Interviewer: The target is HisH, a subunit of bacterial imidazole glycerol phosphate synthase, and the binder is a nanobody, numbered sequentially along its chain.

Target: MIGIVDYGCGNLRSLENALEFLGLESRRVSAREDVLAMDRLILPGVGNFGHAGAELARRGLGASLRERAGLGRPLLGICLGMQLLFEGSEEAPETEGLGLLPGRSELFADPALKVPHMGWSAVEFGELSGAAYFVHSYFLPGLSGDRPAQVATARYGRPFLAGFRSGSLAGFQFHPEKSGAYGLNLLKEALAWS

Starting design: QVQLVESGGGLVQAGGSLRLSCAASGSIPGVLMAGWYRQAPGKQRELVAAILDDGTINYADSVKGRFTLSRDNAKNTVYLQMNSLKPEDTAVYYCNVDSLDDYWGQGTQVTVSS

Predicted structure:
């Protein structure tokens, strides 16, 4: 069973439609028991980091997600959900992320760049390559630490972390559910990771 | 606002055929997936058939071999050819187009009498 965390921050329909196309059953979850029990869990999100972090905290889901990660159970973050796996963001300096990975997302600062980064960019993740849809103003520069990891890097004026797999944690800065067949293939792969 | 317009529904005897059409009222940029869902009375909506931007098609097990999904990219139209219809195919059929935005039709009734 695949859980999709519903904390009021995002439109889940495209993700649900993508999973249904792949023949994968999913359920929206918003309670600790379900967060811990799902075989696979997706943390989605769009919008403001501070608001999303506050909603996770208000609902007790931040503690539940950290507990799940401590048990080594799979957790996939998408877009804002990926950023929430980290320590925080320049978008909301007083709001803590889940702190599962070191680092904070940063604003694209080059004045020549249109912000947000919105559109299709090339991504290579392992043996899968294609174009993925991005819509974000903040980015992670990379993934630091000593643990083995698969990393996808994209460019928008500078390199940034497009996706990763590190232990039971994974993330995509892009929207795989909005990235056509390439995105669905990546989503299927990520949901099979241990 | 772009709207999806379904046509081709109706009443048909078991063993018969219908062809559903779904046309967009205007251009939808960047279509990623398009297809048909159905909802029988008292049942949850279910995927019938969908096609991805690369041409990959998936069918529900209950319709494989009987239904054929196709599209005409030049006309922004998706078709569902339904052959060998059964009473259990009776439902409201909804067209769905998924791009950056999610578009749904109003639904068209298909009724299969025994």
């Amino acid at each position: 069973m695949i859980g999709i965390v519903d904390y009021g921050c995002g439109n889940l329909r495209s993700l649900e439609n993508a999973l249904e196309f792949l023949g994968l059953e999913s359920r929206r979850v918003s309670a600790r028991e379900d967060v811990l029990a799902m075989d696979r869990l997706i943390l989605p999100g769009v919008g403001n980091f501070g608001h999303a972090g506050a909603e996770l905290a208000r609902r007790g889901l931040g503690a539940s997600l950290r507990e799940r990660a401590g048990l080594g159970r799979p957790l996939l973050g998408i877009c804002l959900g990926m950023q929430l796996l980290f320590e925080g963001s320049e978008e909301a300096p007083e709001t803590e992320g889940l702190g599962l990975l070191p680092g904070r997302s940063e604003l694209f600062a080059d004045p020549a760049l249109k912000v947000p980064h919105m559109g299709w960019s090339a991504v290579e993740f392992g043996e899968l390559s294609g174009a993925a849809y991005f819509v974000h103003s903040y980015f992670l520069p990379g993934l630091s630490g000593d643990r083995p990891a698969q990393v996808a890097t994209a460019r928008y004026g500078r390199p940034f972390l497009a996706g990763f797999r590190s232990g039971s944690l994974a993330g995509f800065q892009f929207h795989p559910e909005k990235s056509g067949a390439y995105g669905l293939n990546l989503l299927k792969e990520a949901l099979a990771w241990s | 606002q772009v709207q999806l317009v379904e046509s081709g529904g109706g009443l048909v005897q078991a063993g018969g055929s219908l062809r559903l059409s779904c046309a967009a009222s205007g251009s939808i940029p960047g279509v990623l997936m398009a297809g048909w869902y159905r909802q029988a009375p008292g049942k949850q909506r279910e995927l019938v058939a969908a096609i991805l931007d690369d041409g990959t098609i998936n069918y529900a097990d209950s319709v494989k071999g009987r239904f054929t999904l196709s599209r005409d990219n030049a006309k922004n139209t998706v078709y569902l050819q339904m052959n060998s219809l059964k009473p259990e195919d009776t439902a409201v059929y909804y067209c769905n187009v998924d791009s950056l935005d999610d578009y749904w039709g109003q639904g068209t009734q298909v009724t299969v009498s025994s």

How does this design sit?

Designer: All structures and binding outcomes here are computational estimates, and none has been measured. The binder's Met33, Ala50, Leu52 and Asn58 gather around the target's helical Phe21, while the backbone of framework Leu47 hydrogen-bonds to the target's Glu20. The binder's Leu32 and Leu100 reach the target's strand residues Trp120 and Tyr133, respectively, and both meet its loop residue Lys178. CDR2 also lies against the target's Gly180, Ala181 and Leu184.

Interviewer: What happens to affinity when Asp53→Gly + Asp101→Pro goes into the binder?

Designer: Predicted affinity falls sharply, and no reliable pose emerges. In CDR2, Asp53 rests on the target's Gly180 and hydrogen-bonds to its Ala181 backbone, while Asp101 in CDR3 has no consistent contact. Glycine removes a side chain and proline restricts the backbone, so either could be responsible.

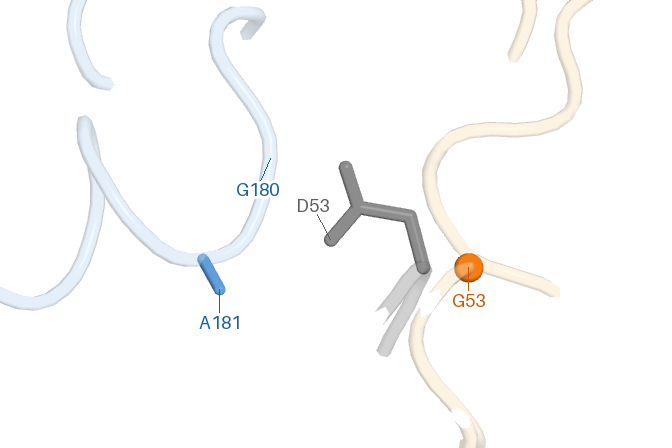
Asp53→Gly near target Gly180 and Ala181, with old side chains gray, new ones orange and target residues blue. Only one of the repeated predictions is pictured each time, with dashes for its possible hydrogen bonds; the text follows the consensus of the predictions, so the two can differ.

Interviewer: Is Asp54→Met harmful or helpful?

Designer: Very harmful, the prediction suggests. This CDR2 aspartate sits against the target's Ala181, and with methionine the binder cannot be placed with confidence. A short, polar side chain may suit that spot better than a long, greasy one.

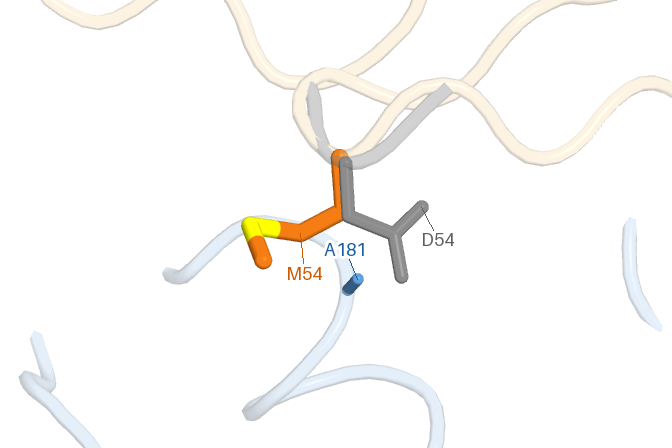
Asp54→Met beside target Ala181, with the variant laid onto the earlier design's pose.

Interviewer: Would Asn96→Lys leave the binder binding any differently?

Designer: No, essentially no differently in the model. Either side chain at this CDR3 position only grazes the target's Asn17, which may be why the charge matters little. The binder's Leu47 gains contact with the target's Phe21, but the starting sequence remains the working design.

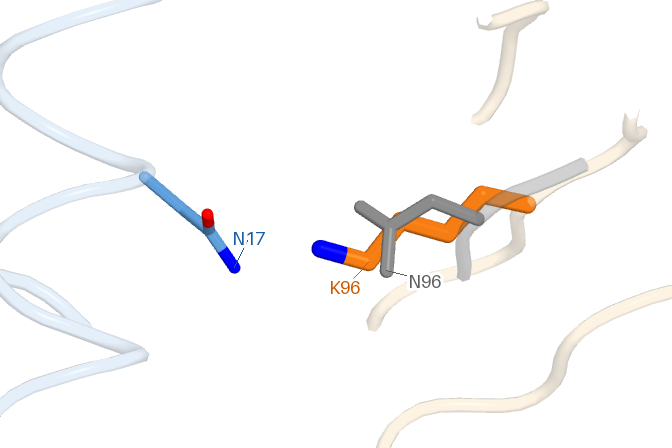
Asn96→Lys near target Asn17.

Interviewer: Is the Ile51→Val + Asp54→Thr + Ile57→Pro variant a poorer binder?

Designer: Yes, a much poorer predicted binder, with no dependable pose. All three lie in CDR2, where Ile51 skims the target's Phe21, Asp54 meets its Ala181, and Ile57 has no regular partner. Losing the aspartate is a suspect again, though proline could also distort the backbone.

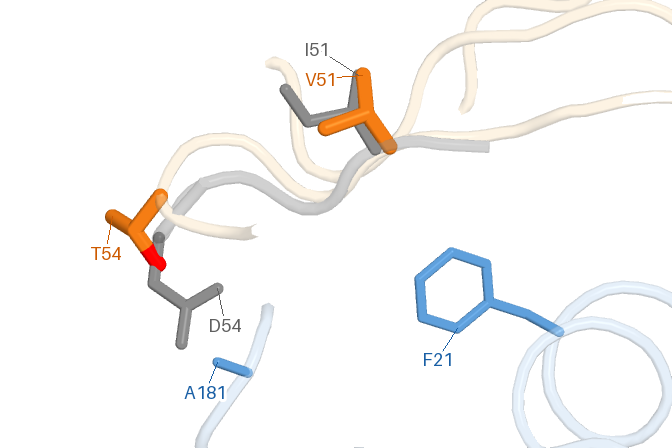
Asp54→Thr and Ile51→Val near target Phe21 and Ala181.

Interviewer: How does affinity respond to Met33→Ile + Leu100→Glu?

Designer: Computed affinity drops steeply, and the pose becomes uncertain. Met33 in CDR1 lies against the target's Asn17 and Phe21. Leu100 in CDR3 touches the target's Tyr133 and makes a backbone hydrogen bond to its Lys178. Branched isoleucine may fit badly, or glutamate may be a poor partner for an aromatic ring.

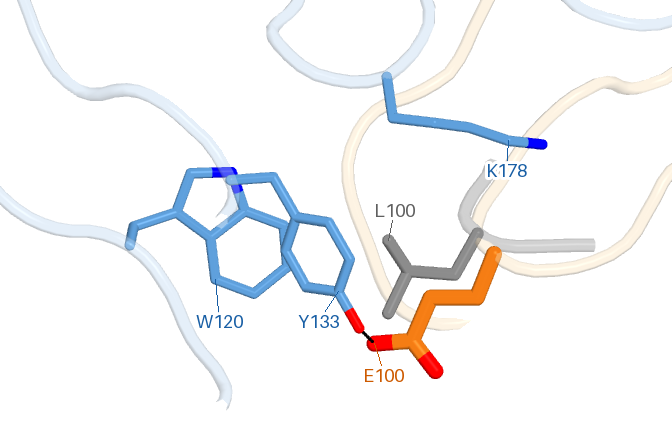
Leu100→Glu near target Trp120, Tyr133 and Lys178.

Interviewer: Does Asn58→Gly hurt or help?

Designer: It helps, according to the prediction, and joins the working design. Asn58 in CDR2 presses on the target's Phe21 and hydrogen-bonds to its backbone, whereas glycine hardly touches it. The binder's Leu47 now reaches that ring, although it does so with Lys96 too, without benefit. My inference is that extra room or backbone freedom here outweighs the hydrogen bond.

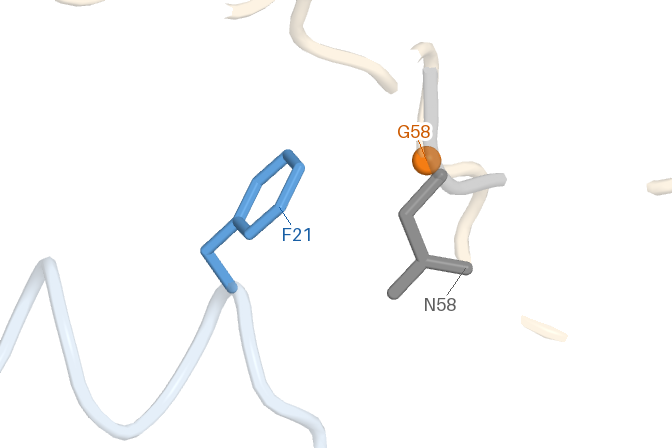
Asn58→Gly beside target Phe21.

Interviewer: Would Leu52→Ile + Ser99→Arg + Leu100→Phe bind differently from that working design?

Designer: Yes, far more weakly by the computed estimate. Ile52 in CDR2 keeps leucine's partners, the target's Phe21, Ala181 and Leu184. In CDR3, Arg99 only brushes the target's Lys178, as serine does, and Phe100 keeps the contact with its Tyr133 while adding a backbone hydrogen bond to Lys178. The binder's Leu47 loses the target's Phe21, but the contacts hardly explain so large a fall.

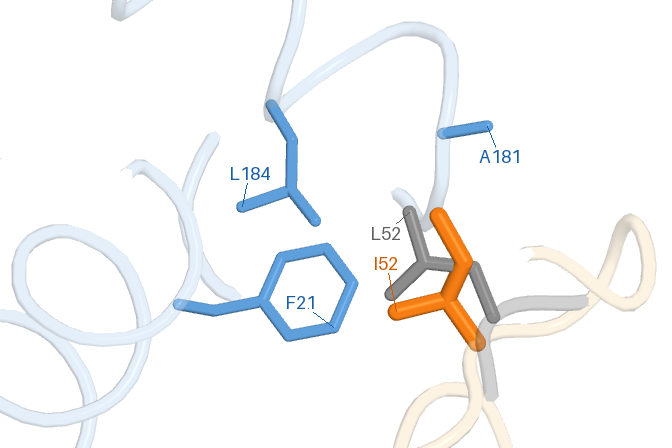
Leu52→Ile among target Phe21, Ala181 and Leu184.

Interviewer: Does Asp98→Pro + Ser99→Gly + Leu100→Phe make a poorer binder?

Designer: Yes, far poorer in the model, which finds no convincing placement. Beforehand, Asp98 and Ser99 lightly touch the target's Glu177 and Lys178, respectively, and Leu100 rests on its Tyr133. Adjacent proline and glycine could reshape CDR3, but their effect cannot be separated from phenylalanine's.

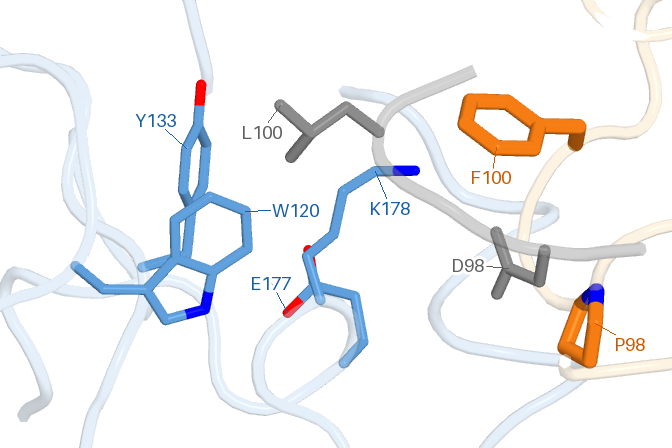
Leu100→Phe and Asp98→Pro near target Trp120, Tyr133, Glu177 and Lys178, with the variant laid onto the earlier design's pose.

Interviewer: What does Leu32→Phe + Asp53→Trp + Thr56→Val do to affinity?

Designer: Predicted affinity rises, and all three enter the working design. In CDR1, Leu32 meets the target's Lys178 and Gly180, whereas Phe32 spans its Trp120, Tyr133 and Lys178, plausibly a good setting for an aromatic ring. Trp53 lies on the target's Trp120 and Gly180, and the hydrogen bond to its Ala181 backbone passes from the binder's Asp53 to Asp54. Val56 in CDR2 stays peripheral, and the binder's Leu100 loosens from the target's Tyr133. No single substitution can take the credit.

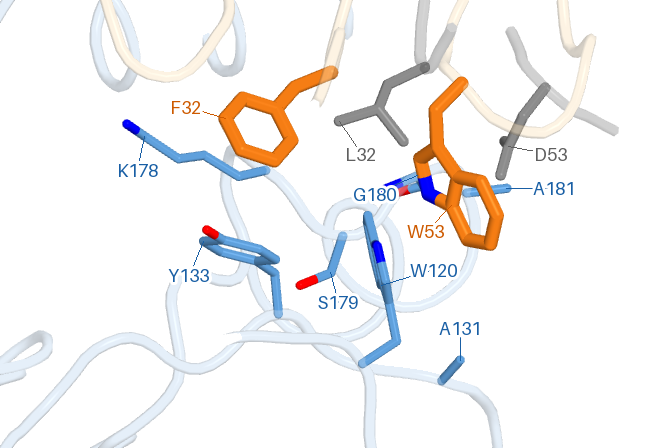
Leu32→Phe and Asp53→Trp near target Trp120, Tyr133, Lys178, Gly180 and Ala181.

Interviewer: Is Phe32→Tyr + Leu52→Ser + Leu100→Glu helpful or harmful?

Designer: Markedly harmful, going by the prediction. Of phenylalanine's three partners, Tyr32 keeps only the target's Lys178. Ser52 gives up leucine's close fit against the target's Phe21, Gly180 and Leu184, and Glu100, like the leucine it replaces, makes only glancing contacts. The binder's Asp98 gains a hydrogen bond to the target's Asn17, but the loss of hydrophobic packing probably dominates.

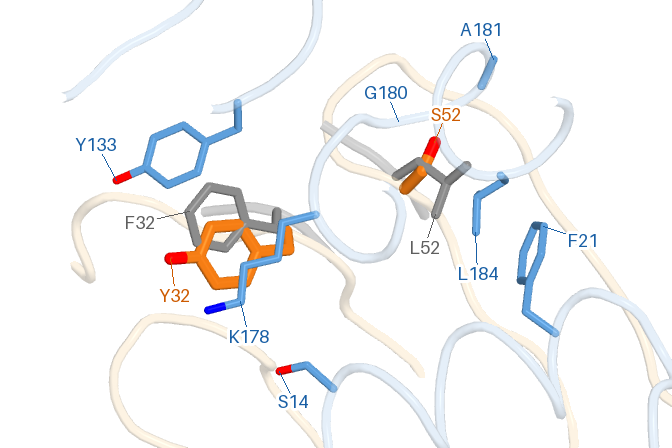
Phe32→Tyr and Leu52→Ser near target Phe21, Tyr133, Lys178, Gly180 and Leu184.

Interviewer: Would Gly30→Ile + Trp53→Gly change how the binder binds?

Designer: Yes, it is expected to bind more strongly, so both are carried forward. Position 30 in CDR1 goes from no consistent contact to resting on the target's Tyr133, a natural partner for isoleucine. Gly53 gives up tryptophan's contacts with the target's Trp120 and Gly180, so those appear dispensable. Glycine at 53 is also in the first round's variant, which suggests the trouble there comes from Pro101 or the different surroundings.

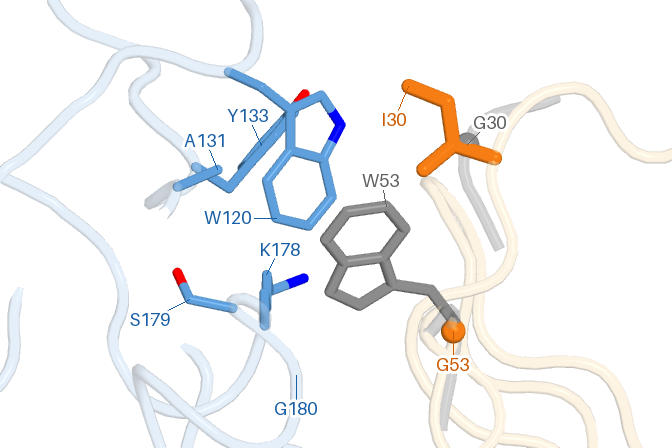
Trp53→Gly and Gly30→Ile near target Trp120, Tyr133 and Gly180.

Interviewer: Is the Ile30→Pro + Gly58→Asn variant poorer than the working design?

Designer: Yes, a poorer binder in the prediction. Pro30 retains only a slight touch on the target's Tyr133. Asn58 regains its packing and hydrogen bond with the target's Phe21, while the binder's Leu47 loses that ring. CDR3 gains contacts too, so more hydrogen bonds need not mean a better design. Either substitution could carry the cost.

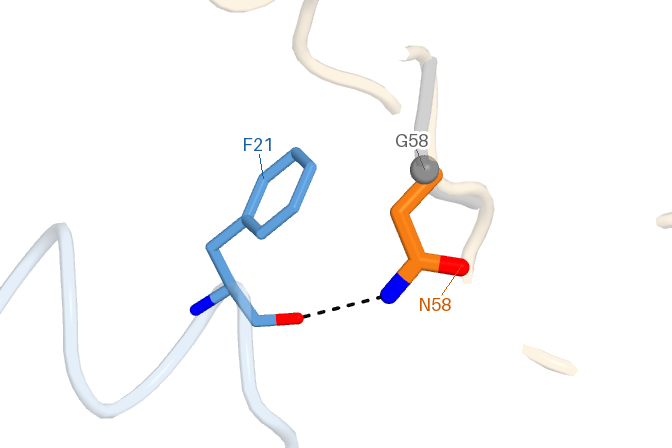
Gly58→Asn beside target Phe21.

Interviewer: Where does affinity go with Ile30→Val + Asp98→Glu + Asp102→Gly?

Designer: Modelled affinity falls a long way, leaving no trustworthy pose. In the working design, Ile30 contacts the target's Tyr133, Asp98 hydrogen-bonds to its Ser14, and Asp102 in CDR3 skims its Arg13. Shortening the first, lengthening the second or removing the third's charge could each matter.

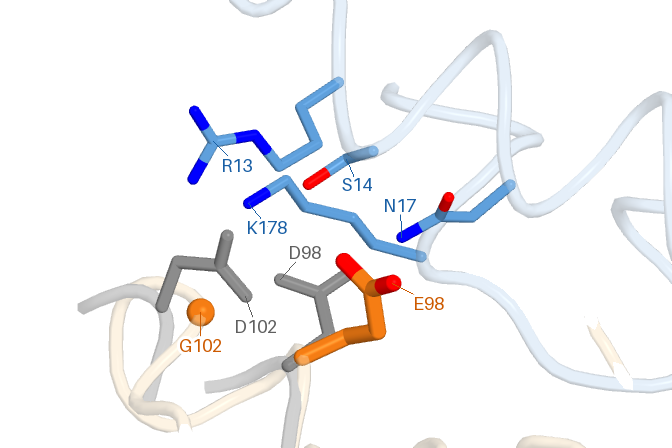
Asp98→Glu and Asp102→Gly near target Arg13, Ser14, Asn17 and Lys178, with the variant laid onto the earlier design's pose.

Interviewer: Does Gly58→Met help or hurt?

Designer: It hurts badly in the model, and the binder's placement becomes unreliable. Glycine only just touches the target's Phe21, and a long side chain may crowd that area. This fits the earlier preference for glycine over asparagine.

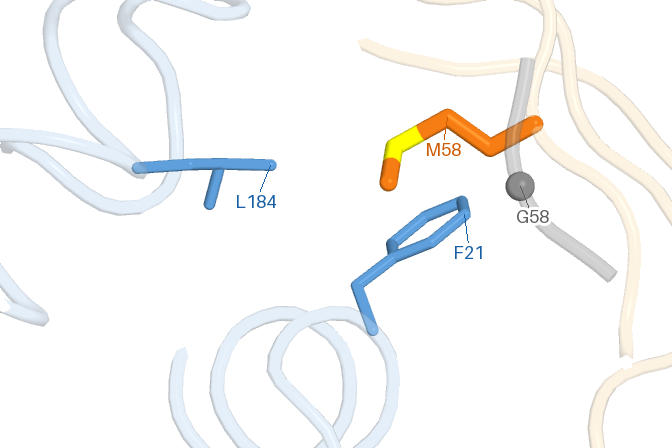
Gly58→Met near target Phe21 and Leu184.

Interviewer: Would Ile57→Val make any difference to binding?

Designer: Essentially none is predicted, and the working design keeps isoleucine. Both side chains are branched and hydrophobic, and both only graze the target's Phe21. The binder's Ile30 picks up the target's Trp120 without evident benefit.

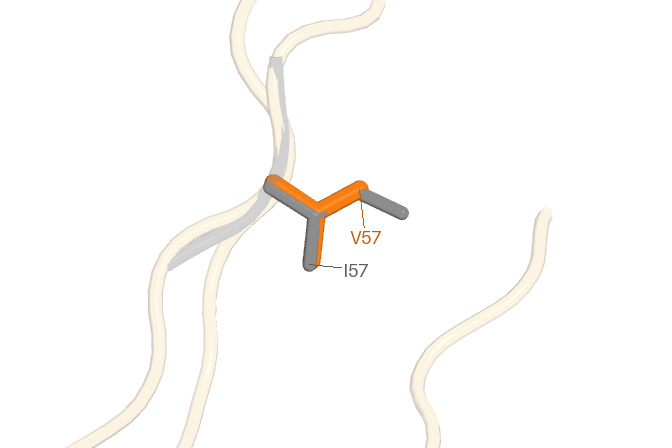
Ile57→Val, with no target residue close enough to be drawn.

Interviewer: Is Phe32→Trp + Asp54→Ile + Gly58→Asn a poorer binder?

Designer: Yes, it is predicted to be much poorer, with no credible pose. Tryptophan may be too large for phenylalanine's place among the target's Trp120, Tyr133 and Lys178. Isoleucine lacks aspartate's ability to hydrogen-bond to the target's Ala181 backbone, and asparagine refills the space beside its Phe21. Any of these could contribute.

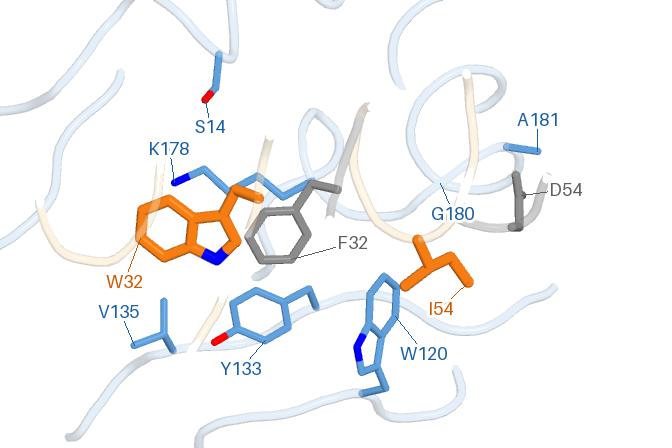
Phe32→Trp and Asp54→Ile near target Trp120, Tyr133, Lys178, Gly180 and Ala181.

Interviewer: What happens to affinity with Met33→Phe + Asp98→Leu?

Designer: Computed affinity falls heavily. Phe33 makes only faint contact with the target's Asn17 and Phe21, where flexible methionine fits closely. Leu98 touches the target's Ser14 but loses aspartate's hydrogen bond. Both losses plausibly count.

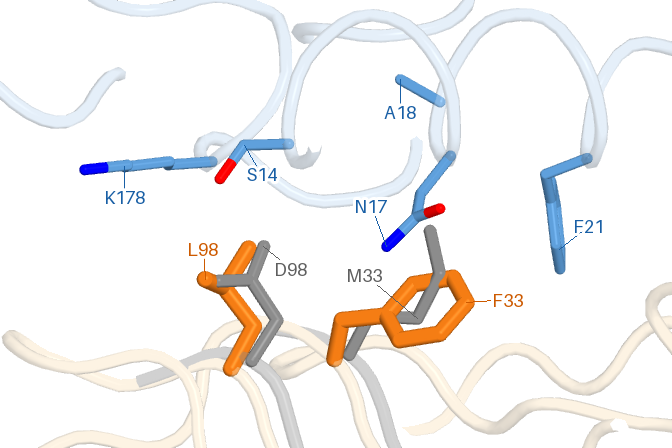
Met33→Phe and Asp98→Leu near target Ser14, Asn17 and Phe21.

Interviewer: Which design comes out best overall?

Designer: The one carrying Gly30→Ile + Leu32→Phe + Asp53→Gly + Thr56→Val + Asn58→Gly. It is predicted to bind far better than the start, with a confidently modelled interface.

Final design: QVQLVESGGGLVQAGGSLRLSCAASGSIPIVFMAGWYRQAPGKQRELVAAILGDGVIGYADSVKGRFTLSRDNAKNTVYLQMNSLKPEDTAVYYCNVDSLDDYWGQGTQVTVSS

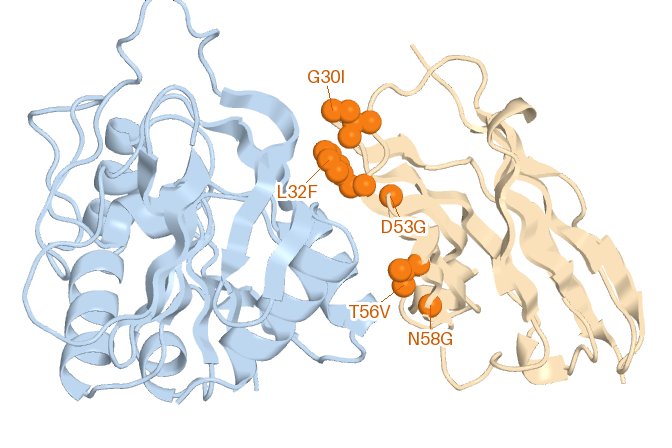
The whole final complex, with the target pale blue, the binder pale orange and side chains that differ from the start as orange spheres.

Interviewer: So what does this target want from a binder?

Designer: The predictions favor hydrophobic coverage of two patches. The binder's Met33, Leu47, Ala50 and Leu52 surround the target's Phe21, with glycine preferred nearby at binder position 58. The binder's Phe32 spans the target's Trp120, Tyr133 and Lys178, with Ile30 joining it on Tyr133. Hydrogen bonds complete the fit, from the binder's Asp54 to the target's Ala181 backbone, Asp98 to Ser14, Tyr37 to Asn17 and the Leu47 backbone to Glu20. Binder position 53 can do without a side chain.

The clearest things to avoid are methionine at binder position 54 or 58, each costly alone. The predictions also disfavor other replacements of the binder's Asp54, swaps of Met33, Leu52, Asp98 or Leu100, tyrosine or tryptophan at 32, and new prolines in the CDRs, though that evidence comes only from combined substitutions.